Scientist: The target is a metallo-beta-lactamase domain-containing protein from Pedobacter, possibly just one domain of it: MKVTIIGSGDAFGSGGKFNTCFHLKTEKINLLIDCGATSLIGLKKFNFEPADLDYILVSHLHGDHFGGIPFIILDFLRKERTKVLTIIGPKGVEGKILALLDLLYPDLIHQINSDLIQFIEFQTDKIEDFTDFKLKTFEVLHSPSSLPHGLKLFMDDKIIAFSGDTEWCENLISLADEADLFICECNWYKINGKGHLNYETLLKNISKLNSKRILLNHLGDEALENQEYFEIPIAEDGLEIHL

The starting nanobody is: QVQLQESGGGLVQAGGSLRLSCAASGNTFNINTMGWYRQAPGKERELVASIGRKGLTIYADSVKGRFTISRDNAKNTVYLQMNSLKPEDTAVYYCAAVVGPFFFLVIRADDDDAYWGQGTQVTVSS

Predicted structure:
């Protein structure tokens, strides 16, 4: 299985990085984790075909994590696809995406049907079975109105964990447990920013995380200015990880 | 491409001390994580301590405060200072190293990027 970092950045374009977006590829499945405003551009830049996507997973309802989905839908609709795109996210994900699509492209809302796009709301703290993967989601500590979740994927005999956006919380221990790759946000170096992790806090808790590989994403300007002090590797746009 | 040679194992009485060393040779340029794992009879191999190239250390709870991992990057050598040894520390101790850009929180025996030593026996008598 291959993981490609389409975007490794925060909400503010720090370091000129694309919004958080990870492409997961197996022999049969193309899947995105998160899809922000820059994600269509990133997919094209790294030679991915958006029409080949089977799934988009949304960690939470902030614009830098789902706000690019209308642009994917527009690109998708102009092409003749033979398969359904399944969008999976927290409660209300369908309503938010359709409202945004209607605002941006009002003529397209009438072309959306279950033969093209399917919406599924995941249930927190349950292992849910899909055709070619399993998903378990964990509440994390961020803006409560965004319904923030960490995502744990069981795919291709590998475990991929993603923190979402979060402060340190105990659910990160269960989320990271046995993961082959744990992608963890690290927005700050030492600043204690509400709703996010800093590197100092992550290191204080690092021995509690039972994962194989760890990779940091969502770095803000203060973290990037201090990146020389990071021993844990930082995701870069276009990075490929083979599992 | 990377060979790991452990030394410093042996028999010691409870409360005693021992220092393990592991030297890496071969193509050592891209060694990232180095560490010590142990396997007692009938048990799974478990992390004892690991250290990154820049000095980030991780310890198993059972050895915190008693064991100290250290690394000499110029010699490509990792050390484990084991103090206040207990009979339950009896095991074969394996050196491990990971090549590549990733810091490994846990190194598994079947990891393609990982290299393992042959192991050294540590026996703590009561």
């Amino acid at each position: 299985m291959k993981v490609t970092i389409i975007g490794s950045g925060d909400a503010f374009g720090s370091g000129g990085k694309f919004n958080t977006c990870f492409h997961l590829k197996t022999e049969k499945i193309n899947l995105l984790i998160d899809c922000g405003a820059t994600s269509l551009i990133g997919l094209k830049k790294f030679n991915f075909e958006p029409a080949d996507l089977d799934y988009i997973l949304v960690s939470h309802l902030h614009g830098d994590h789902f706000g690019g989905i209308p642009f994917i839908i527009l690109d998708f609709l102009r092409k003749e696809r033979t398969k359904v795109l399944t969008i999976i996210g927290p409660k209300g994900v369908e309503g938010k995406i359709l409202a945004l699509l209607d605002l941006l492209y009002p003529d397209l809302i009438h072309q959306i049907n279950s033969d093209l796009i399917q919406f599924i709301e995941f249930q927190t703290d349950k292992i849910e079975d899909f055709t070619d993967f399993k998903l378990k989601t964990f509440e994390v500590l961020h803006s409560p109105s965004s319904l923030p979740h960490g995502l744990k994927l069981f795919m291709d005999d590998k475990i991929i964990a993603f923190s979402g956006d979060t402060e340190w919380c105990e659910n990160l221990i269960s989320l990271a447990d046995e993961a082959d790759l744990f992608i963890c946000e690290c927005n700050w170096y030492k600043i204690n920013g509400k709703g996010h992790l800093n590197y100092e806090t992550l290191l204080k808790n690092i021995s509690k995380l039972n994962s194989k590989r760890i990779l940091l994403n969502h770095l803000g300007d203060e973290a990037l200015e201090n990146q020389e002090y990071f021993e844990i590797p930082i995701a870069e746009d276009g990075l490929e990880i083979h599992l | 491409q990377v060979q790991l040679q452990e030394s410093g194992g042996g028999l010691v009485q409870a409360g005693g001390s021992l220092r393990l060393s592991c030297a890496a040779s071969g193509n050592t340029f891209n060694i990232n994580t180095m560490g010590w794992y142990r396997q007692a009879p009938g048990k799974e191999r478990e992390l004892v301590a690991s250290i990154g190239r820049k000095g980030l250390t991780i310890y198993a709870d059972s050895v915190k405060g008693r064991f100290t991992i250290s690394r000499d990057n110029a010699k490509n050598t990792v050390y484990l200072q084991m103090n206040s040894l207990k009979p339950e520390d009896t095991a074969v101790y394996y050196c491990a190293a990971v090549v590549g850009p990733f810091f490994f929180l846990v190194i598994r025996a079947d990891d393609d990027d990982a290299y393992w030593g042959q192991g050294t026996q540590v026996t703590v008598s009561s």

Where do they meet?

Colleague: The modelled site spans the target's helical residues L203 to K208, the loop and strand from L209 to I214, and loops at E178 to D180 and E231 to P233. The nanobody, numbered sequentially along its chain, approaches mainly with CDR2 and CDR3. All structures here are predictions, and each effect comes from comparing computed interfaces rather than from measurement.

Scientist: The first round makes the substitution G52Y in CDR2. What happens?

Colleague: Predicted affinity increases greatly. The glycine only grazes the target's E231, whereas tyrosine rests against it, plausibly filling empty space. Binder residues Y59 and D61 gain hydrogen bonds to target S207, and binder F103 reaches target I214, although K54 loses its bonds to the target backbone and F102 leaves target I241. This design becomes the incumbent, the best so far, on which further substitutions are made.

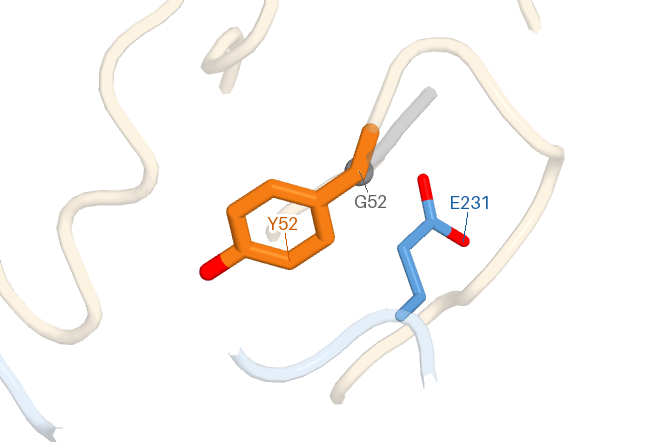
G52Y beside target E231, with the old side chain in gray, the new one in orange and target residues in blue. Dashes in these pictures mark polar contacts in a single prediction; only those that persist from model to model count as bonds in the text.

Scientist: How about R53Y in CDR2 with F103L in CDR3?

Colleague: Computed binding goes down sharply. In the incumbent, the R53 backbone hydrogen-bonds to target E231, and F103 lies against target I214, E231, I232 and P233. The variant cannot be placed reliably, so its contacts are unknown and neither substitution can be blamed alone.

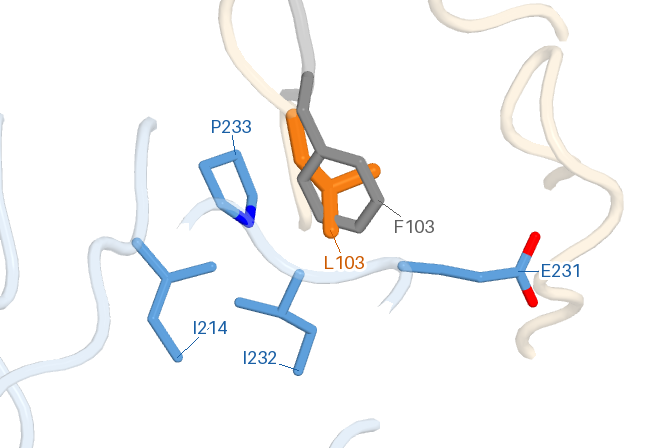
F103L with target I214, E231, I232 and P233.

Scientist: And F103N by itself?

Colleague: That is predicted to be very harmful, again without a trustworthy binding arrangement. The phenylalanine covers a largely nonpolar patch, which a small, polar asparagine probably cannot do.

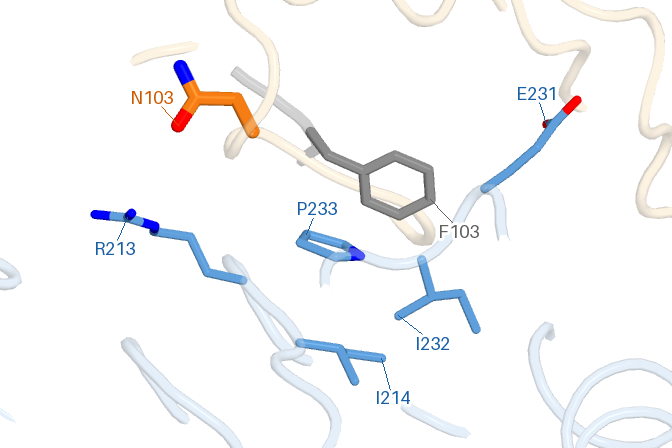
F103N with target R213, I214 and E231 to P233.

Scientist: What does Y59H/F104Y do?

Colleague: Predicted affinity increases. In CDR2, the backbone bond from position 59 to target S207 gives way to a faint touch. In CDR3, Y104 lies against target K212 and R213 just as phenylalanine does, while binder L105 loses contact with target L209. A hydroxyl may suit those charged neighbors, but the contacts don't explain the gain, and neither change is isolated. Both join G52Y in the new incumbent.

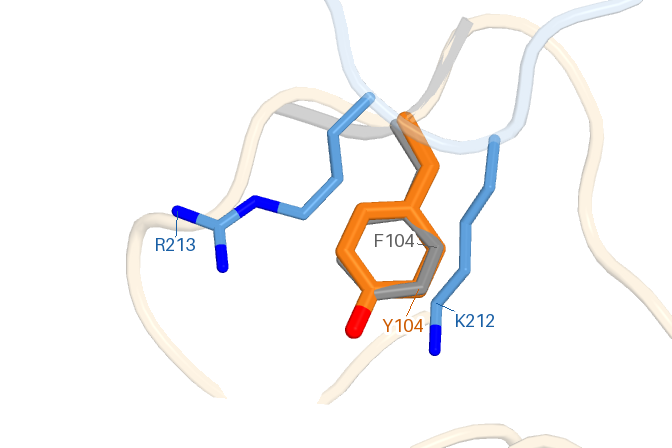
F104Y beside target K212 and R213.

Scientist: What about V106A, in CDR3?

Colleague: Computed binding goes down. Alanine keeps the backbone hydrogen bond with target S211 but loses valine's contact with target N210. Binder F102 settles against target R213, apparently without making up for the missing side-chain bulk.

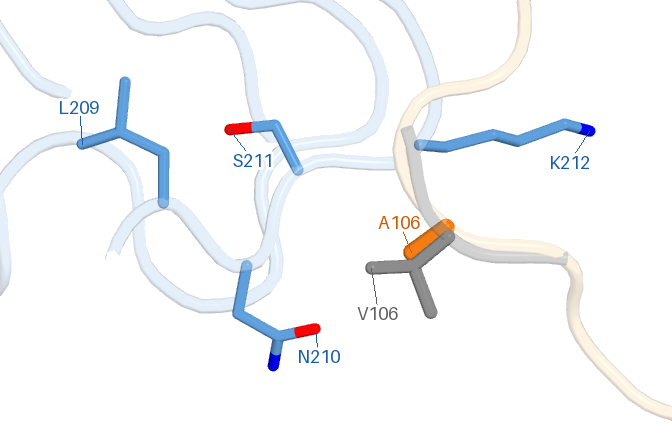
V106A along target L209 to K212.

Scientist: Further along that loop, D111Y?

Colleague: It is predicted to be harmless, with essentially no change. Tyrosine still leans on target K212 but gives up aspartate's salt bridge to it. Binder R108 also loses its bonds to target E178, A179 and D180. The ring may compensate, though the contacts don't show how. The incumbent stays, with D111.

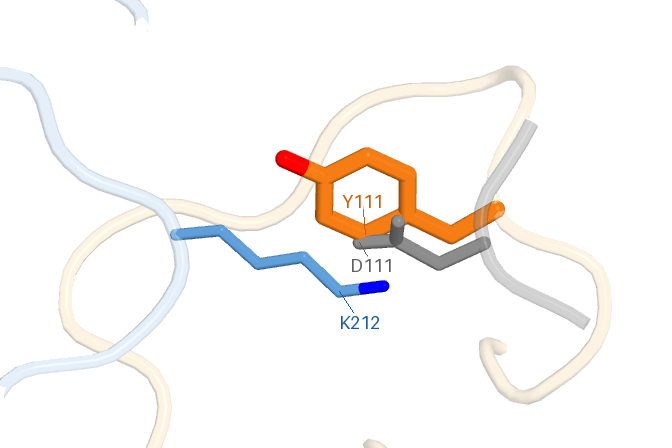
D111Y beside target K212.

Scientist: How does F103I/Y104H fare?

Colleague: Predicted affinity decreases steeply. Isoleucine retains target I214, I232 and P233 but misses E231, while histidine remains against target K212 and R213. Binder L105 loses target S211, and F102 gains R213. Hydrophobicity alone may be insufficient at 103, but the histidine could also contribute.

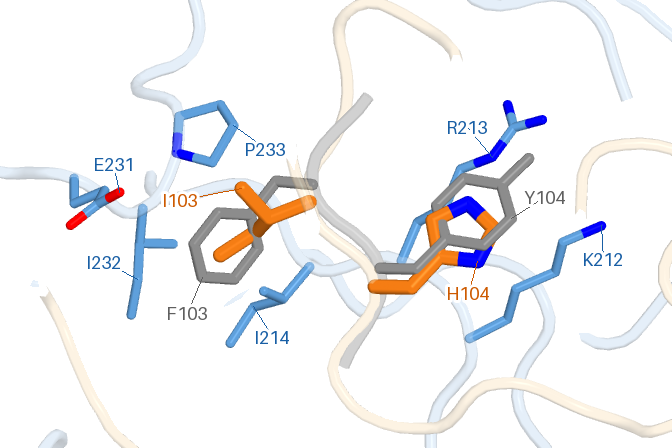
F103I/Y104H with target K212 to I214 and E231 to P233.

Scientist: And F103L/L105V?

Colleague: The pair is predicted to be severely harmful. The incumbent's L105 nestles among target I206, S211 and I214 and shares a backbone hydrogen bond with K212. Shrinking both it and F103 might weaken the nonpolar center of the interface, but the variant's placement is too uncertain to show that.

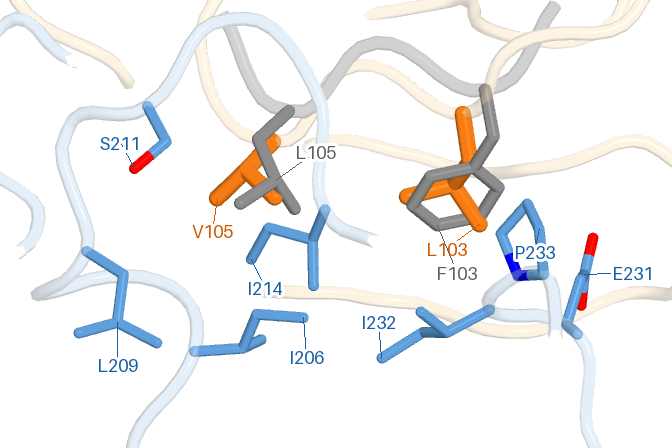
F103L/L105V with target I206, L209, S211, I214 and E231 to P233.

Scientist: What comes of Y104W?

Colleague: Computed binding goes down. Tyrosine touches both K212 and R213 on the target, whereas tryptophan here keeps only K212, and binder L105 regains target L209. The larger ring may fit less comfortably along these long, basic side chains.

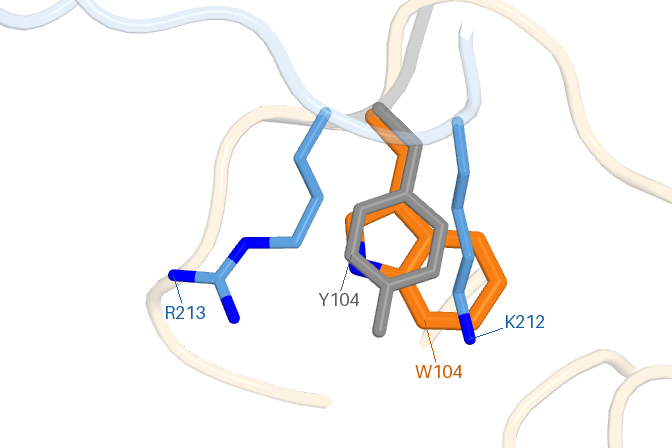
Y104W beside target K212 and R213.

Scientist: What about R108Y, also in CDR3?

Colleague: Predicted affinity decreases by a large margin. Arginine forms a salt bridge with target D180 and hydrogen-bonds to the backbone of E178 and A179. Tyrosine instead rests on target K212. Binder V106 gains a backbone bond with K212, and L105 loses target S211. A positive side chain seems suited to this acidic loop, although D111Y sheds the same arginine bonds at no evident cost, so their loss cannot be the whole explanation.

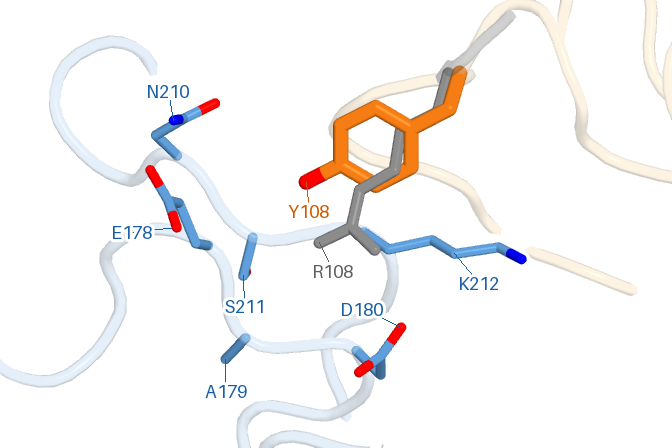
R108Y with target E178 to D180 and N210 to K212.

Scientist: And the combination K54R/R108H?

Colleague: It is predicted to be harmful. In CDR2, R54 keeps lysine's contacts with target E231 and adds hydrogen bonds to the backbone of E228 and F230. H108, like tyrosine there, leaves the acidic loop for target K212, and binder L105 again loses target S211. That resemblance points toward position 108, but K54R's own effect is unknown.

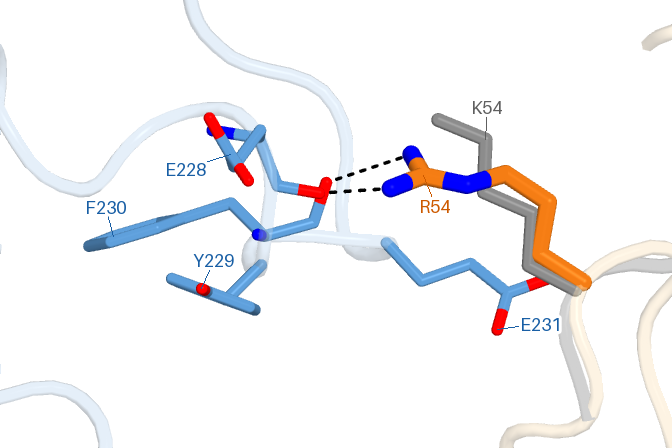
K54R beside target E228 to E231.

Scientist: What happens with F103V/Y104W?

Colleague: Computed binding goes down a long way. Valine touches target I214 and P233 and gains a backbone bond with I214, but loses E231 and I232. Tryptophan reaches both target K212 and R213 this time, while binder L105 loses target S211. Since Y104W alone costs less, the smaller side chain at 103 probably adds to the damage.

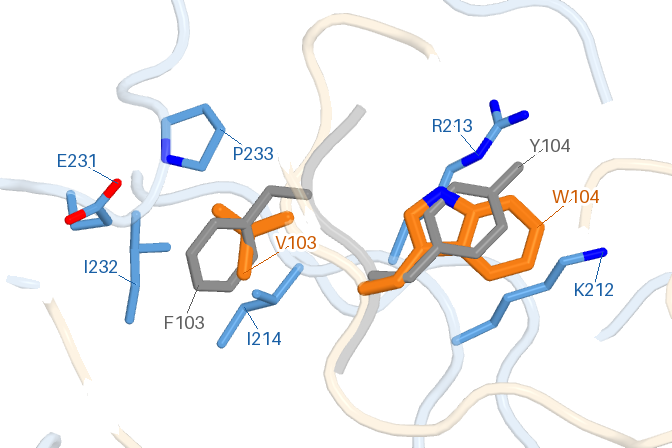
F103V/Y104W with target K212 to I214 and E231 to P233.

Scientist: Back in CDR2, how does L56Y do?

Colleague: Predicted affinity decreases greatly. Tyrosine preserves leucine's contacts with target L203 and E231, reaches I206 and hydrogen-bonds to the L203 backbone. Binder K54 also gains a bond to the target F230 backbone. However, binder R53 loses its bond to target E231, and D61 its bond to target S207. The bulkier ring may displace its neighbors, so new local contacts need not mean a better interface.

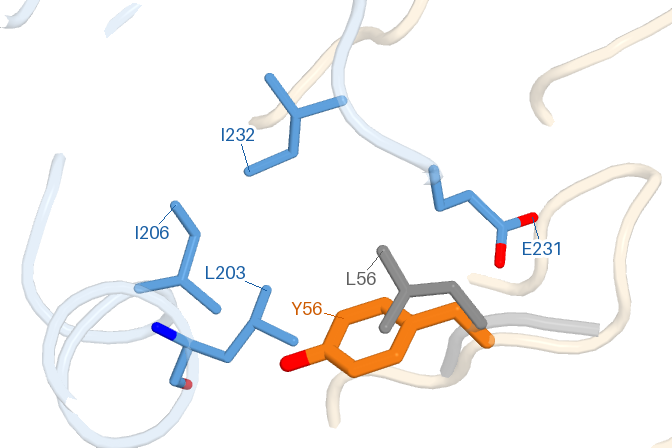
L56Y with target L203, I206, E231 and I232.

Scientist: And Y52H?

Colleague: That substitution is predicted to be highly harmful. Tyrosine rests against target E231, but with histidine no dependable complex emerges. A smaller, more polar ring may be unable to provide the same support.

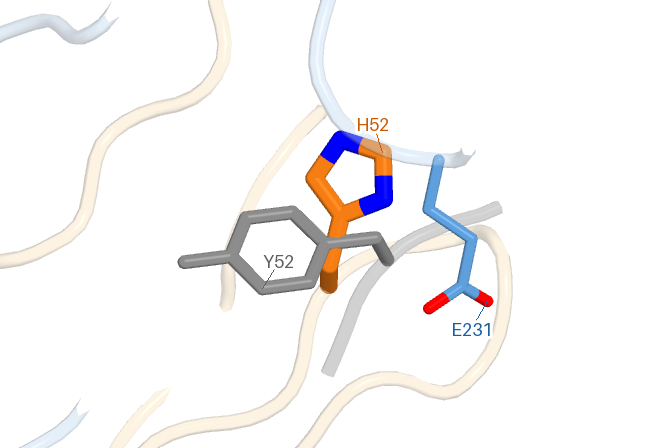
Y52H beside target E231.

Scientist: What about F102Y in CDR3?

Colleague: Computed binding goes down. Phenylalanine only brushes target R213, and tyrosine makes fuller contact with it, so the contacts don't account for the decline.

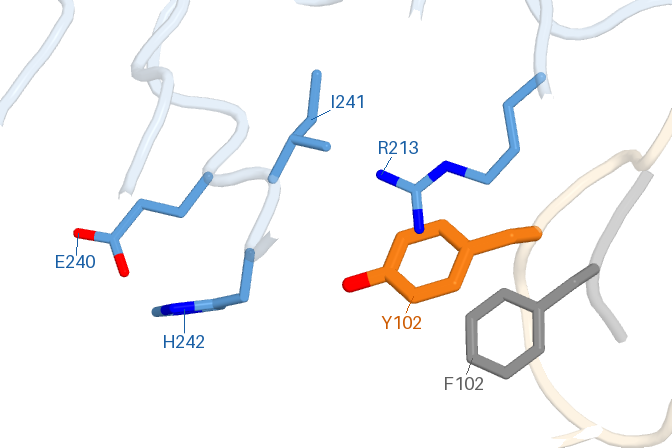
F102Y with target R213 and E240 to H242.

Scientist: Which design is best overall?

Colleague: G52Y/Y59H/F104Y, which has a confidently modelled interface and much higher predicted affinity than the start: QVQLQESGGGLVQAGGSLRLSCAASGNTFNINTMGWYRQAPGKERELVASIYRKGLTIHADSVKGRFTISRDNAKNTVYLQMNSLKPEDTAVYYCAAVVGPFFYLVIRADDDDAYWGQGTQVTVSS

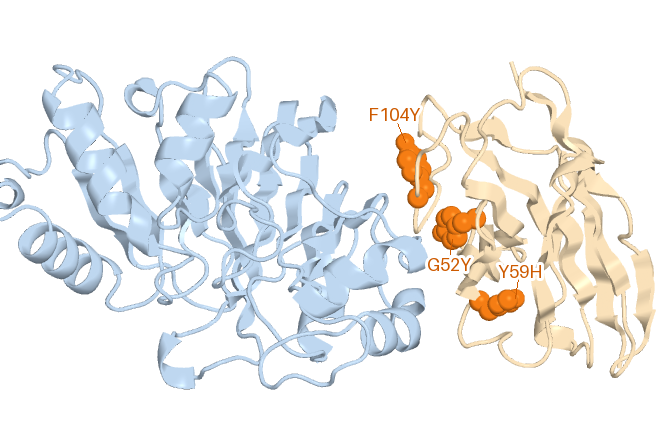
The final complex, with the target in pale blue, the binder in pale orange and side chains that differ from the start as orange spheres.

Scientist: So what does this target want from a binder?

Colleague: In CDR2, the predictions favor tyrosine at 52 against target E231, with the backbone of binder residues 53 to 56 hydrogen-bonding to that glutamate, and leucine at 56 beside target L203. In CDR3, they favor phenylalanine at 103 over target I214 and E231 to P233, valine at 106 beside N210, and arginine at 108 facing D180. Binder L105 supplies nonpolar and backbone contacts, though it is never varied alone. Tyrosine at 104 suits target K212 and R213, but shares its credit with H59. Position 111 tolerates either aspartate or tyrosine.

The predictions argue against shrinking 52 or 106, enlarging 56 or 104, adding a hydroxyl at 102, and swapping the arginine at 108 for a neutral ring. Every design lacking the phenylalanine at 103 has much lower computed binding, although only F103N tests that position by itself.